# Shaping a minibinder against DinB

The target was the damage-inducible protein DinB from Bacillales, or possibly one domain of it. The binding site spanned helices and neighbouring loops, mixing aromatic, polar and charged side chains.

Target sequence: MNEYIKSVLNQIHIAVNSTIDIMDKLETSDLAIQPTENKLSIGQLAAHLSLICQADLLISNEASEEQMSIFYSSNHLQTILEMKETLLANYNLLENRYLEYTKEELMQTTTSYWGVSYTRFEWLLEISSHLYHHRGQLHAMLVHCVGKDPEVALFE

The 89-residue starting binder: RTLAELVAALEDPLRLLLHNDDDFHYLADAAYALISELAAQAGGTASPDNENGFEAADLPPEAKDLIRRTYAVIREKKQQRQQQRQQQQ

Structure prediction before any mutation:
């Protein structure tokens, strides 16, 4: 069980570090760029990415809709530096929590406030997928819509 | 953030909610967060479990209308997503 958790955490860590490397190539003026009208800006997507590890950890432990509202009100990110620091801190929180879970806790099913149920182990796979999805979204927006190739290795 | 900045900021999540179905729970929770901040700064309360608490807050009528509209969009989207899930079963 611990080796499976370590493997998933390693894939999440790769996503986190490569996302930070992408953020290293952003300038403050990039954050307001909205490639498609009425869709997320670069800054909104980067801020969302920075919070996924902690937000989904809270959801995987059955945080209520009100608790998630409080979480987001406490985590309004405005600068690239804040986003990078928060992304790394949230990964460390996720890693530490998942290495502390017993096998029994990992196999417990938890239910999101909107009714989706996974084991804690599967929630970690969901978090990995969620990060890679939005990393891909951010990279594609920069390359294809902004013309700014961050030149980051996405797959090793 | 000032009260005026928070009122202006709420128009953005309403627009995103109207035009996006991806990341719905994130967008809804972010909107609830701004509404809660607005209500708290104006002497009221608001939460997903108490959508009427902001009516007592000292907010301009246009701000209260924006909050009502935002809640209405979130409620409609929740109903649509529940119907889609039931049809896929």

Every structure and outcome here was predicted by computer, and binding was never measured.

The binder's first helix lay against the target loop from Asn38 to Leu40. Its second helix faced the target's Tyr72, Tyr113 and Trp114, and a later loop reached the target's Glu65 and Glu66. Each mutant was built on, and compared with, the current lead, meaning the best design so far. All substitutions were in the binder.

## The second helix and its neighbours

The first mutant put aspartate in place of Arg1, phenylalanine in place of Tyr26 and valine in place of Ala33, and it ranked far lower than the start. N-terminal Arg1 had rested on the target's His76. In the second helix, Tyr26 had met the target's His48 and Tyr72, and Ala33 its Ser69, Tyr72 and Ser73. Branched valine may have crowded that spot, but no reliable binding pose emerged to confirm this.

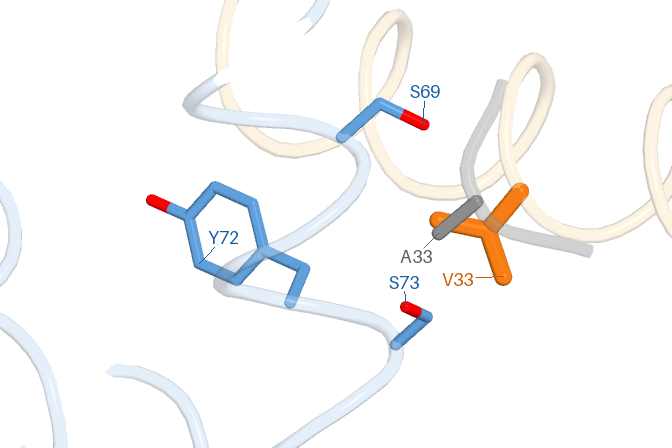
Valine (orange) in place of Ala33 (gray), with the target's Ser69, Tyr72 and Ser73 in blue. Throughout, dashed lines are the polar contacts of just the one model drawn; only those that persist from model to model count as bonds in the text.

Phenylalanine in place of both Asp12 and Leu27, with glutamate in place of Ala30, was predicted to weaken binding. The original residues had only grazed the target. Now Phe12, in the first helix, lay against the target's Gln34 and Gln44, while Phe27 and Glu30, in the second, met its Leu40 and Tyr72, respectively. The binder's Tyr32 also gained a hydrogen bond to the target's Glu65. These added contacts did not explain the decline.

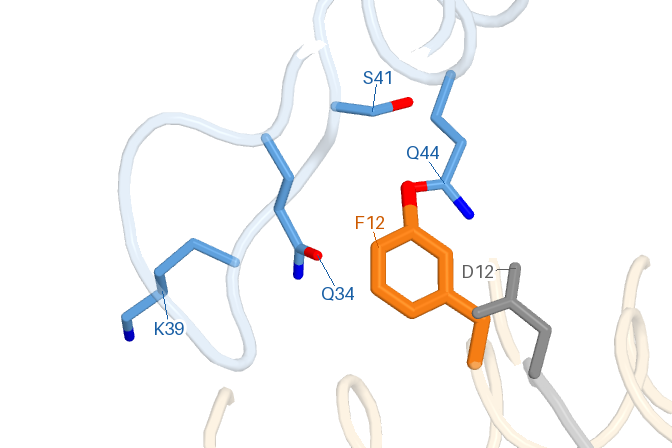
Phenylalanine in place of Asp12, with the target's Gln34, Lys39, Ser41 and Gln44.

With isoleucine in place of His25 and phenylalanine in place of Tyr26, predicted affinity decreased sharply. His25 had leaned on the target's Trp114, and the mutant could not be placed with confidence. Isoleucine may have been a poor replacement for a flat ring against tryptophan, though the two substitutions were not separated.

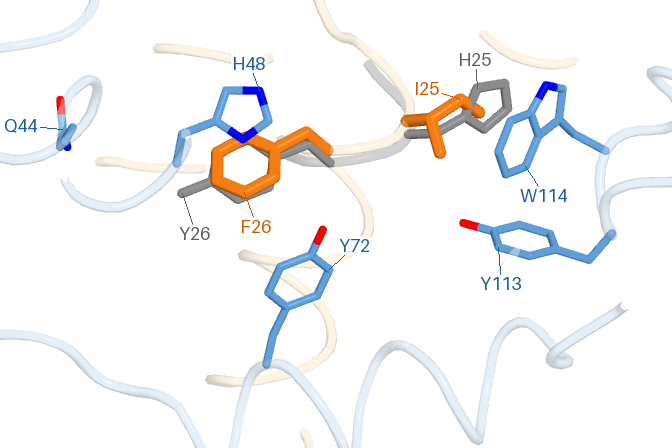
Isoleucine in place of His25 and phenylalanine in place of Tyr26, with the target's His48, Tyr72 and Trp114.

Pairing phenylalanine in place of Tyr26 with histidine in place of Lys78 underperformed badly in silico. Lys78, in the fourth helix, had formed a salt bridge with the target's Glu65. Histidine, shorter and mostly neutral, probably could not sustain it, but the pose was uncertain and the missing tyrosine hydroxyl may also have mattered.

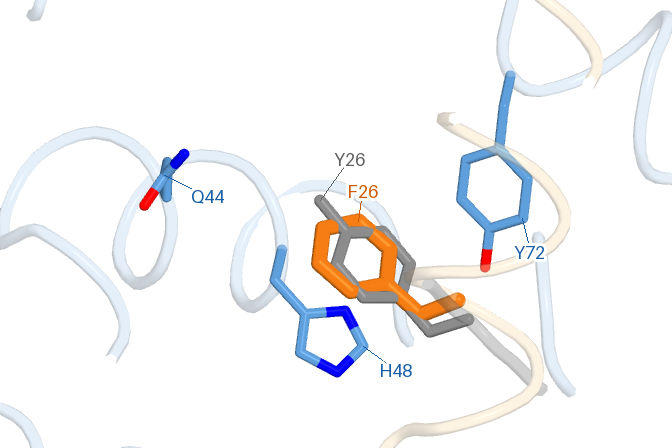
Phenylalanine in place of Tyr26, with the target's Gln44, His48 and Tyr72.

## Around the target's Tyr72 and His76

Tryptophan in place of Leu16, valine in place of His25 and phenylalanine in place of Asp29 were together expected to reduce affinity greatly. Leu16, in the first helix, had fitted against the target's Lys39 and Leu40, and Asp29, in the second, had hydrogen-bonded to its Tyr113. No dependable pose remained. Added bulk at either position, or loss of the ring beside the target's Trp114, could have been responsible.

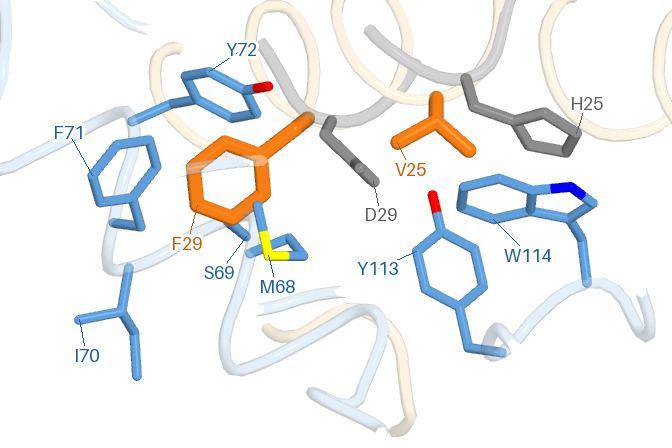
Phenylalanine in place of Asp29 and valine in place of His25, laid onto the earlier pose beside the target's Met68, Tyr72, Tyr113 and Trp114.

A mutant with phenylalanine in place of Arg1 and glycine in place of Ala30 ranked far lower, so the starting design remained the current lead. Arg1 had touched the target's His76 and Ala30 had just brushed its Tyr72, but the new contacts could not be trusted. Glycine tends to destabilize helices, which offered one possible cause.

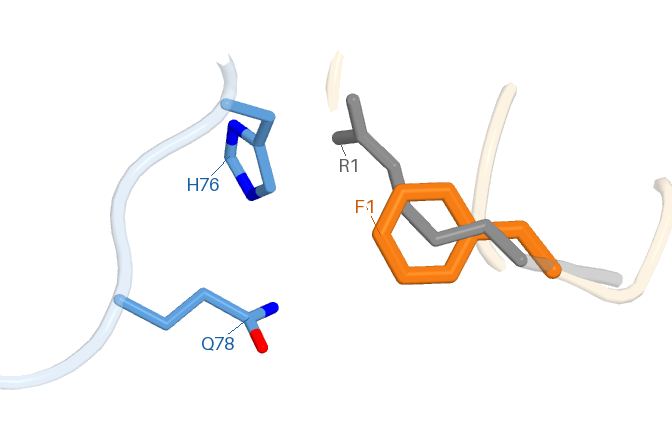
Phenylalanine in place of Arg1, laid onto the earlier pose beside the target's His76 and Gln78.

Serine in place of Asp12 and alanine in place of Asp29 were predicted to strengthen binding, and both were carried forward into the current lead. Residue 12 still only skimmed the target's Gln44. Alanine kept the contact with the target's Tyr72 but gave up those with its Met68 and Tyr113. It also removed a negative charge from beside the target's Glu65. Relief of that repulsion plausibly outweighed the lost hydrogen bond, although Ser12 may have contributed.

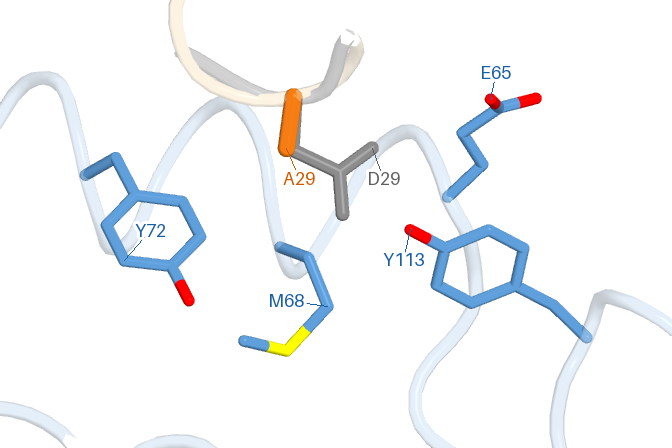
Alanine in place of Asp29, with the target's Glu65, Met68, Tyr72 and Tyr113.

Phenylalanine in place of Tyr26, histidine in place of Tyr32 and lysine in place of Arg85 left predicted affinity about the same, and none was kept. Phe26 still sat against the target's His48 and Tyr72, and His32 added a hydrogen bond to the existing contact with its Glu65. Lys85, in the fourth helix, preserved arginine's hydrogen bond to the backbone of the target's Trp114. The Tyr26 hydroxyl thus seemed dispensable here, so the earlier declines involving Phe26 may have reflected the accompanying substitutions or the different parent design.

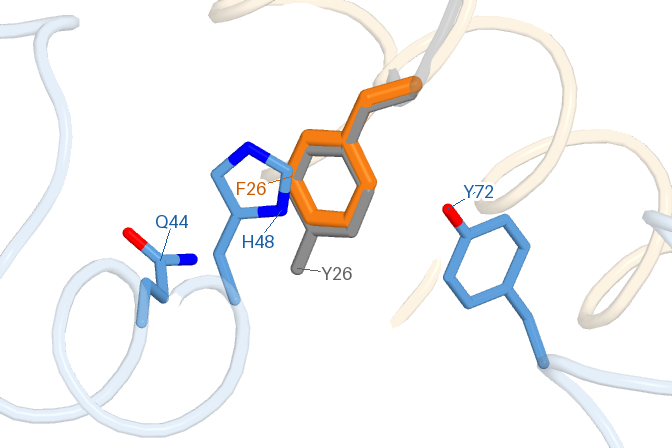
Phenylalanine in place of Tyr26, beside the target's Gln44, His48 and Tyr72.

On its own, phenylalanine in place of Ala33 was expected to reduce affinity severely. Alanine had nestled against the target's Ser69, Tyr72 and Ser73, with a backbone hydrogen bond to that Ser69, whereas the mutant had no convincing pose. The helices probably approached too closely here to admit a ring.

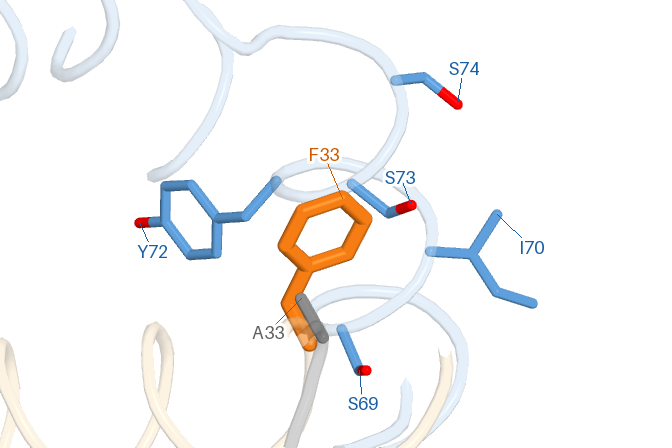
Phenylalanine in place of Ala33, laid onto the earlier pose beside the target's Ser69, Tyr72 and Ser73.

## The target loop around Lys39 and beyond

With lysine in place of Arg15 and glutamate in place of Asn20, the mutant ranked about level with the current lead and was set aside. Arg15, in the first helix, had hydrogen-bonded to the target's Asn38, which lysine scarcely reached. In the following loop, Glu20 traded hydrogen bonds to the target's Asn38 backbone and Lys39 for a salt bridge with that lysine. The gain and losses may have cancelled.

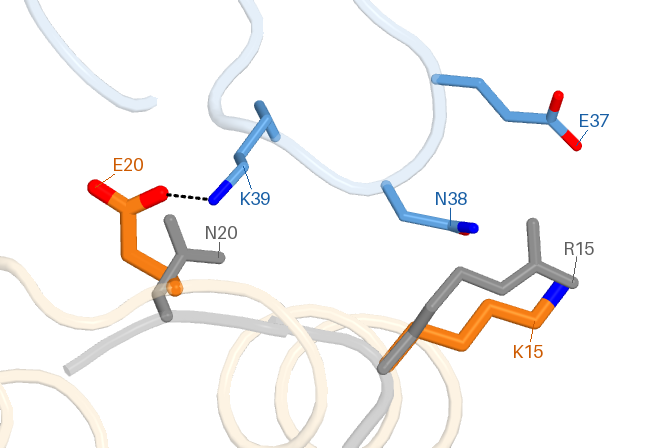
Glutamate in place of Asn20 and lysine in place of Arg15, with the target's Glu37, Asn38 and Lys39.

Aspartate in place of both Leu16 and Tyr32, with asparagine in place of His25, underperformed by a wide margin in silico. The pose became unreliable. Leu16 had covered the target's Lys39 and Leu40, where a carboxylate might be costly to strip of water. The rings facing the target's Trp114 and Glu65 were also gone, so the cause stayed open.

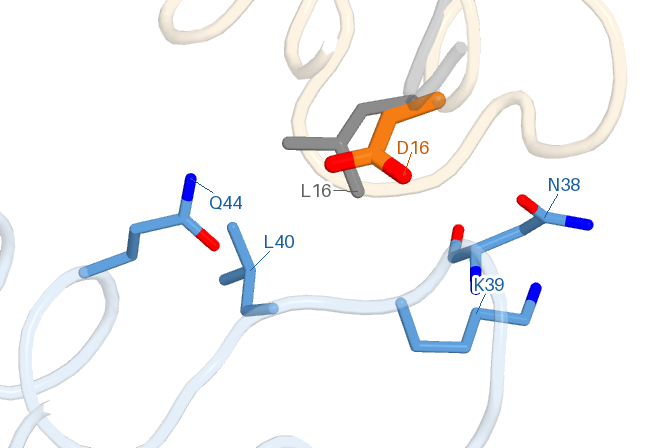
Aspartate in place of Leu16, laid onto the earlier pose beside the target's Asn38, Lys39 and Leu40.

Lysine in place of His19, with arginine in place of both Ala29 and Lys78, was predicted to weaken binding greatly. His19, ending the first helix, had touched the target's Asn38 and made a backbone hydrogen bond to its Lys39. Arginine may have been too large beside the target's Tyr72 or altered the salt bridge to its Glu65, but without a trustworthy pose these remained guesses.

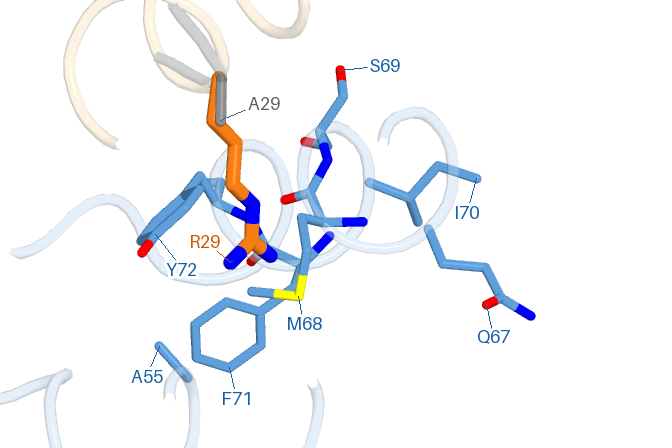
Arginine in place of Ala29, laid onto the earlier pose beside the target's Met68, Ser69 and Tyr72.

## The target helix from Glu65 to Ser73

Serine in place of Arg1 and threonine in place of Ala33 produced a large decrease in predicted affinity. Their former contacts, with the target's His76 and around its Ser69, could no longer be assigned reliably. Threonine is branched like valine, and the result fitted a size limit at position 33, though both of those mutants had also lost Arg1.

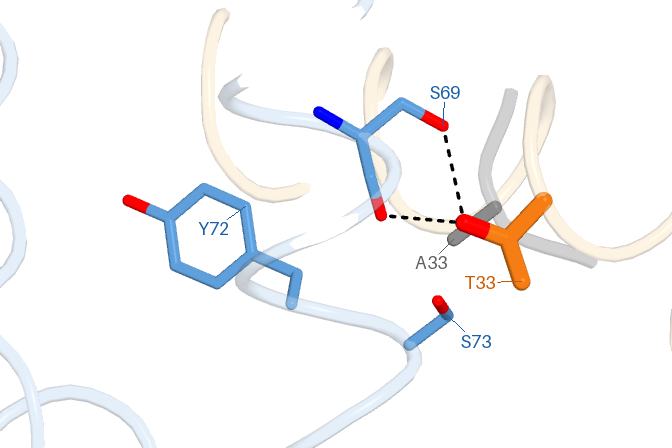
Threonine in place of Ala33, with the target's Ser69, Tyr72 and Ser73.

Aspartate in place of Tyr32, now alone, made little difference in silico and was not retained. Tyrosine had lain against the target's Glu65, while aspartate touched and hydrogen-bonded to its Ser69. Elsewhere, the binder's Asn20 lost its hydrogen bond to the target's Lys39. This tolerance suggested that the earlier steep decline with Asp32 had depended on the substitutions at Leu16 or His25.

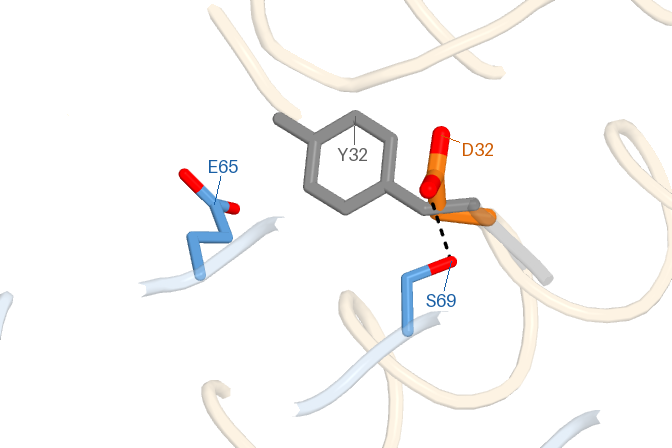
Aspartate in place of Tyr32, with the target's Glu65 and Ser69.

Arginine in place of Ala30 was expected to enhance affinity, and this mutant became the current lead. Where alanine had hardly reached the target's Tyr72, arginine lay against it. A long side chain with a flat, positive tip can suit an aromatic ring. Glutamate had also reached that ring in a lower-ranking mutant with other substitutions, so charge may have mattered as well as reach.

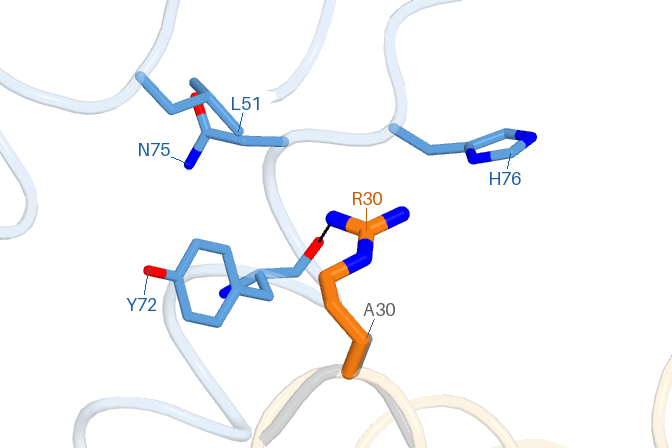
Arginine in place of Ala30, with the target's Leu51, Tyr72, Asn75 and His76.

A mutant with alanine in place of Pro13, glutamine in place of Ala29 and glycine in place of Ala56 outperformed the current lead in silico and replaced it. Ala29 had touched only the target's Tyr72. Glutamine also reached the target's Met68 and hydrogen-bonded to its Tyr113 and to the backbone of its Glu65 and Ser69, plausibly offering polar contacts without aspartate's charge.

The binder's Tyr32 and Ser47 gained hydrogen bonds to the target's Glu65 and Glu66, respectively, and the binder's Pro48 met the target's Ser69. Meanwhile, the binder's Arg30 and Ala33 lost their packing against the target's Tyr72, and Ala33 lost its backbone hydrogen bond. Positions 13 and 56, in the first and third helices, made no lasting target contact before or after, but may have affected the fold, so glutamine could not take sole credit.

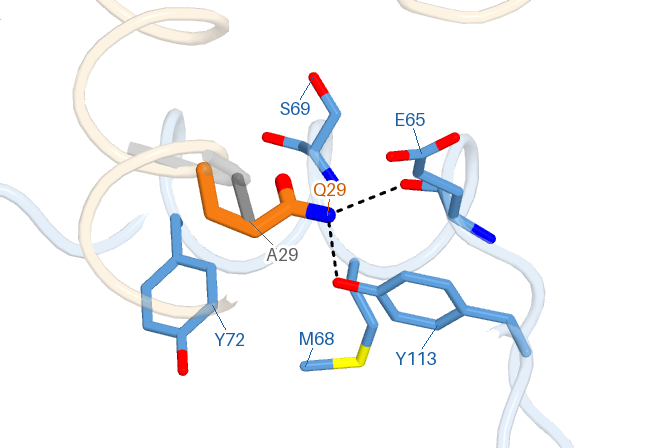
Glutamine in place of Ala29, with the target's Glu65, Met68, Ser69, Tyr72 and Tyr113.

## The whole interface

That mutant was the best design overall and ranked far higher than the start, carrying Ser12, Ala13, Gln29, Arg30 and Gly56.

Final sequence: RTLAELVAALESALRLLLHNDDDFHYLAQRAYALISELAAQAGGTASPDNENGFEGADLPPEAKDLIRRTYAVIREKKQQRQQQRQQQQ

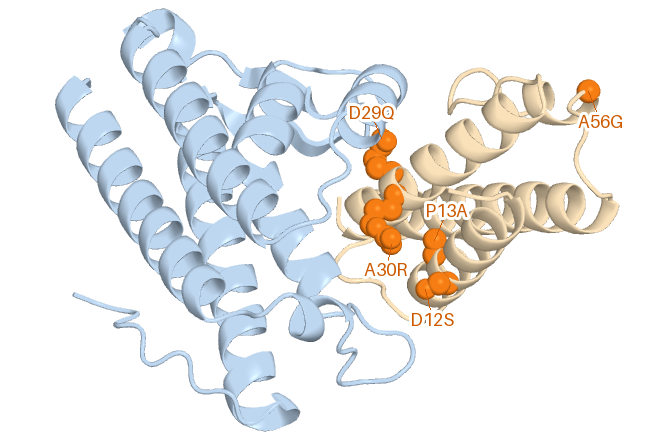
The final complex, with the target pale blue, the binder pale orange and the side chains that differ from the start as orange spheres.

The predictions favored a second helix fitted closely to the target. At binder position 29, they preferred a neutral residue near the target's Glu65, with hydrogen-bonding glutamine in the best design. Position 33 appeared to need alanine's small size. Arginine at 30 was the only substitution to raise predicted affinity alone, although its packing did not persist. Rings at 25 and 26 met the target's aromatic residues, while position 32 tolerated change.

Around this core, the best design kept hydrophobic Leu16 and polar His19 and Asn20 on the target's Lys39 loop. Its Arg1, Asp23, Lys78 and Arg85 met the target's His76, His134, Glu65 and Trp114, respectively, though none of these binder residues was tested alone.

The predictions argued most clearly against bulk at binder position 33. More tentatively, because the substitutions came in groups, they disfavored charged or bulky aromatic residues at 29, glycine or glutamate at 30, and replacing Arg1, Leu16, His25 or Lys78.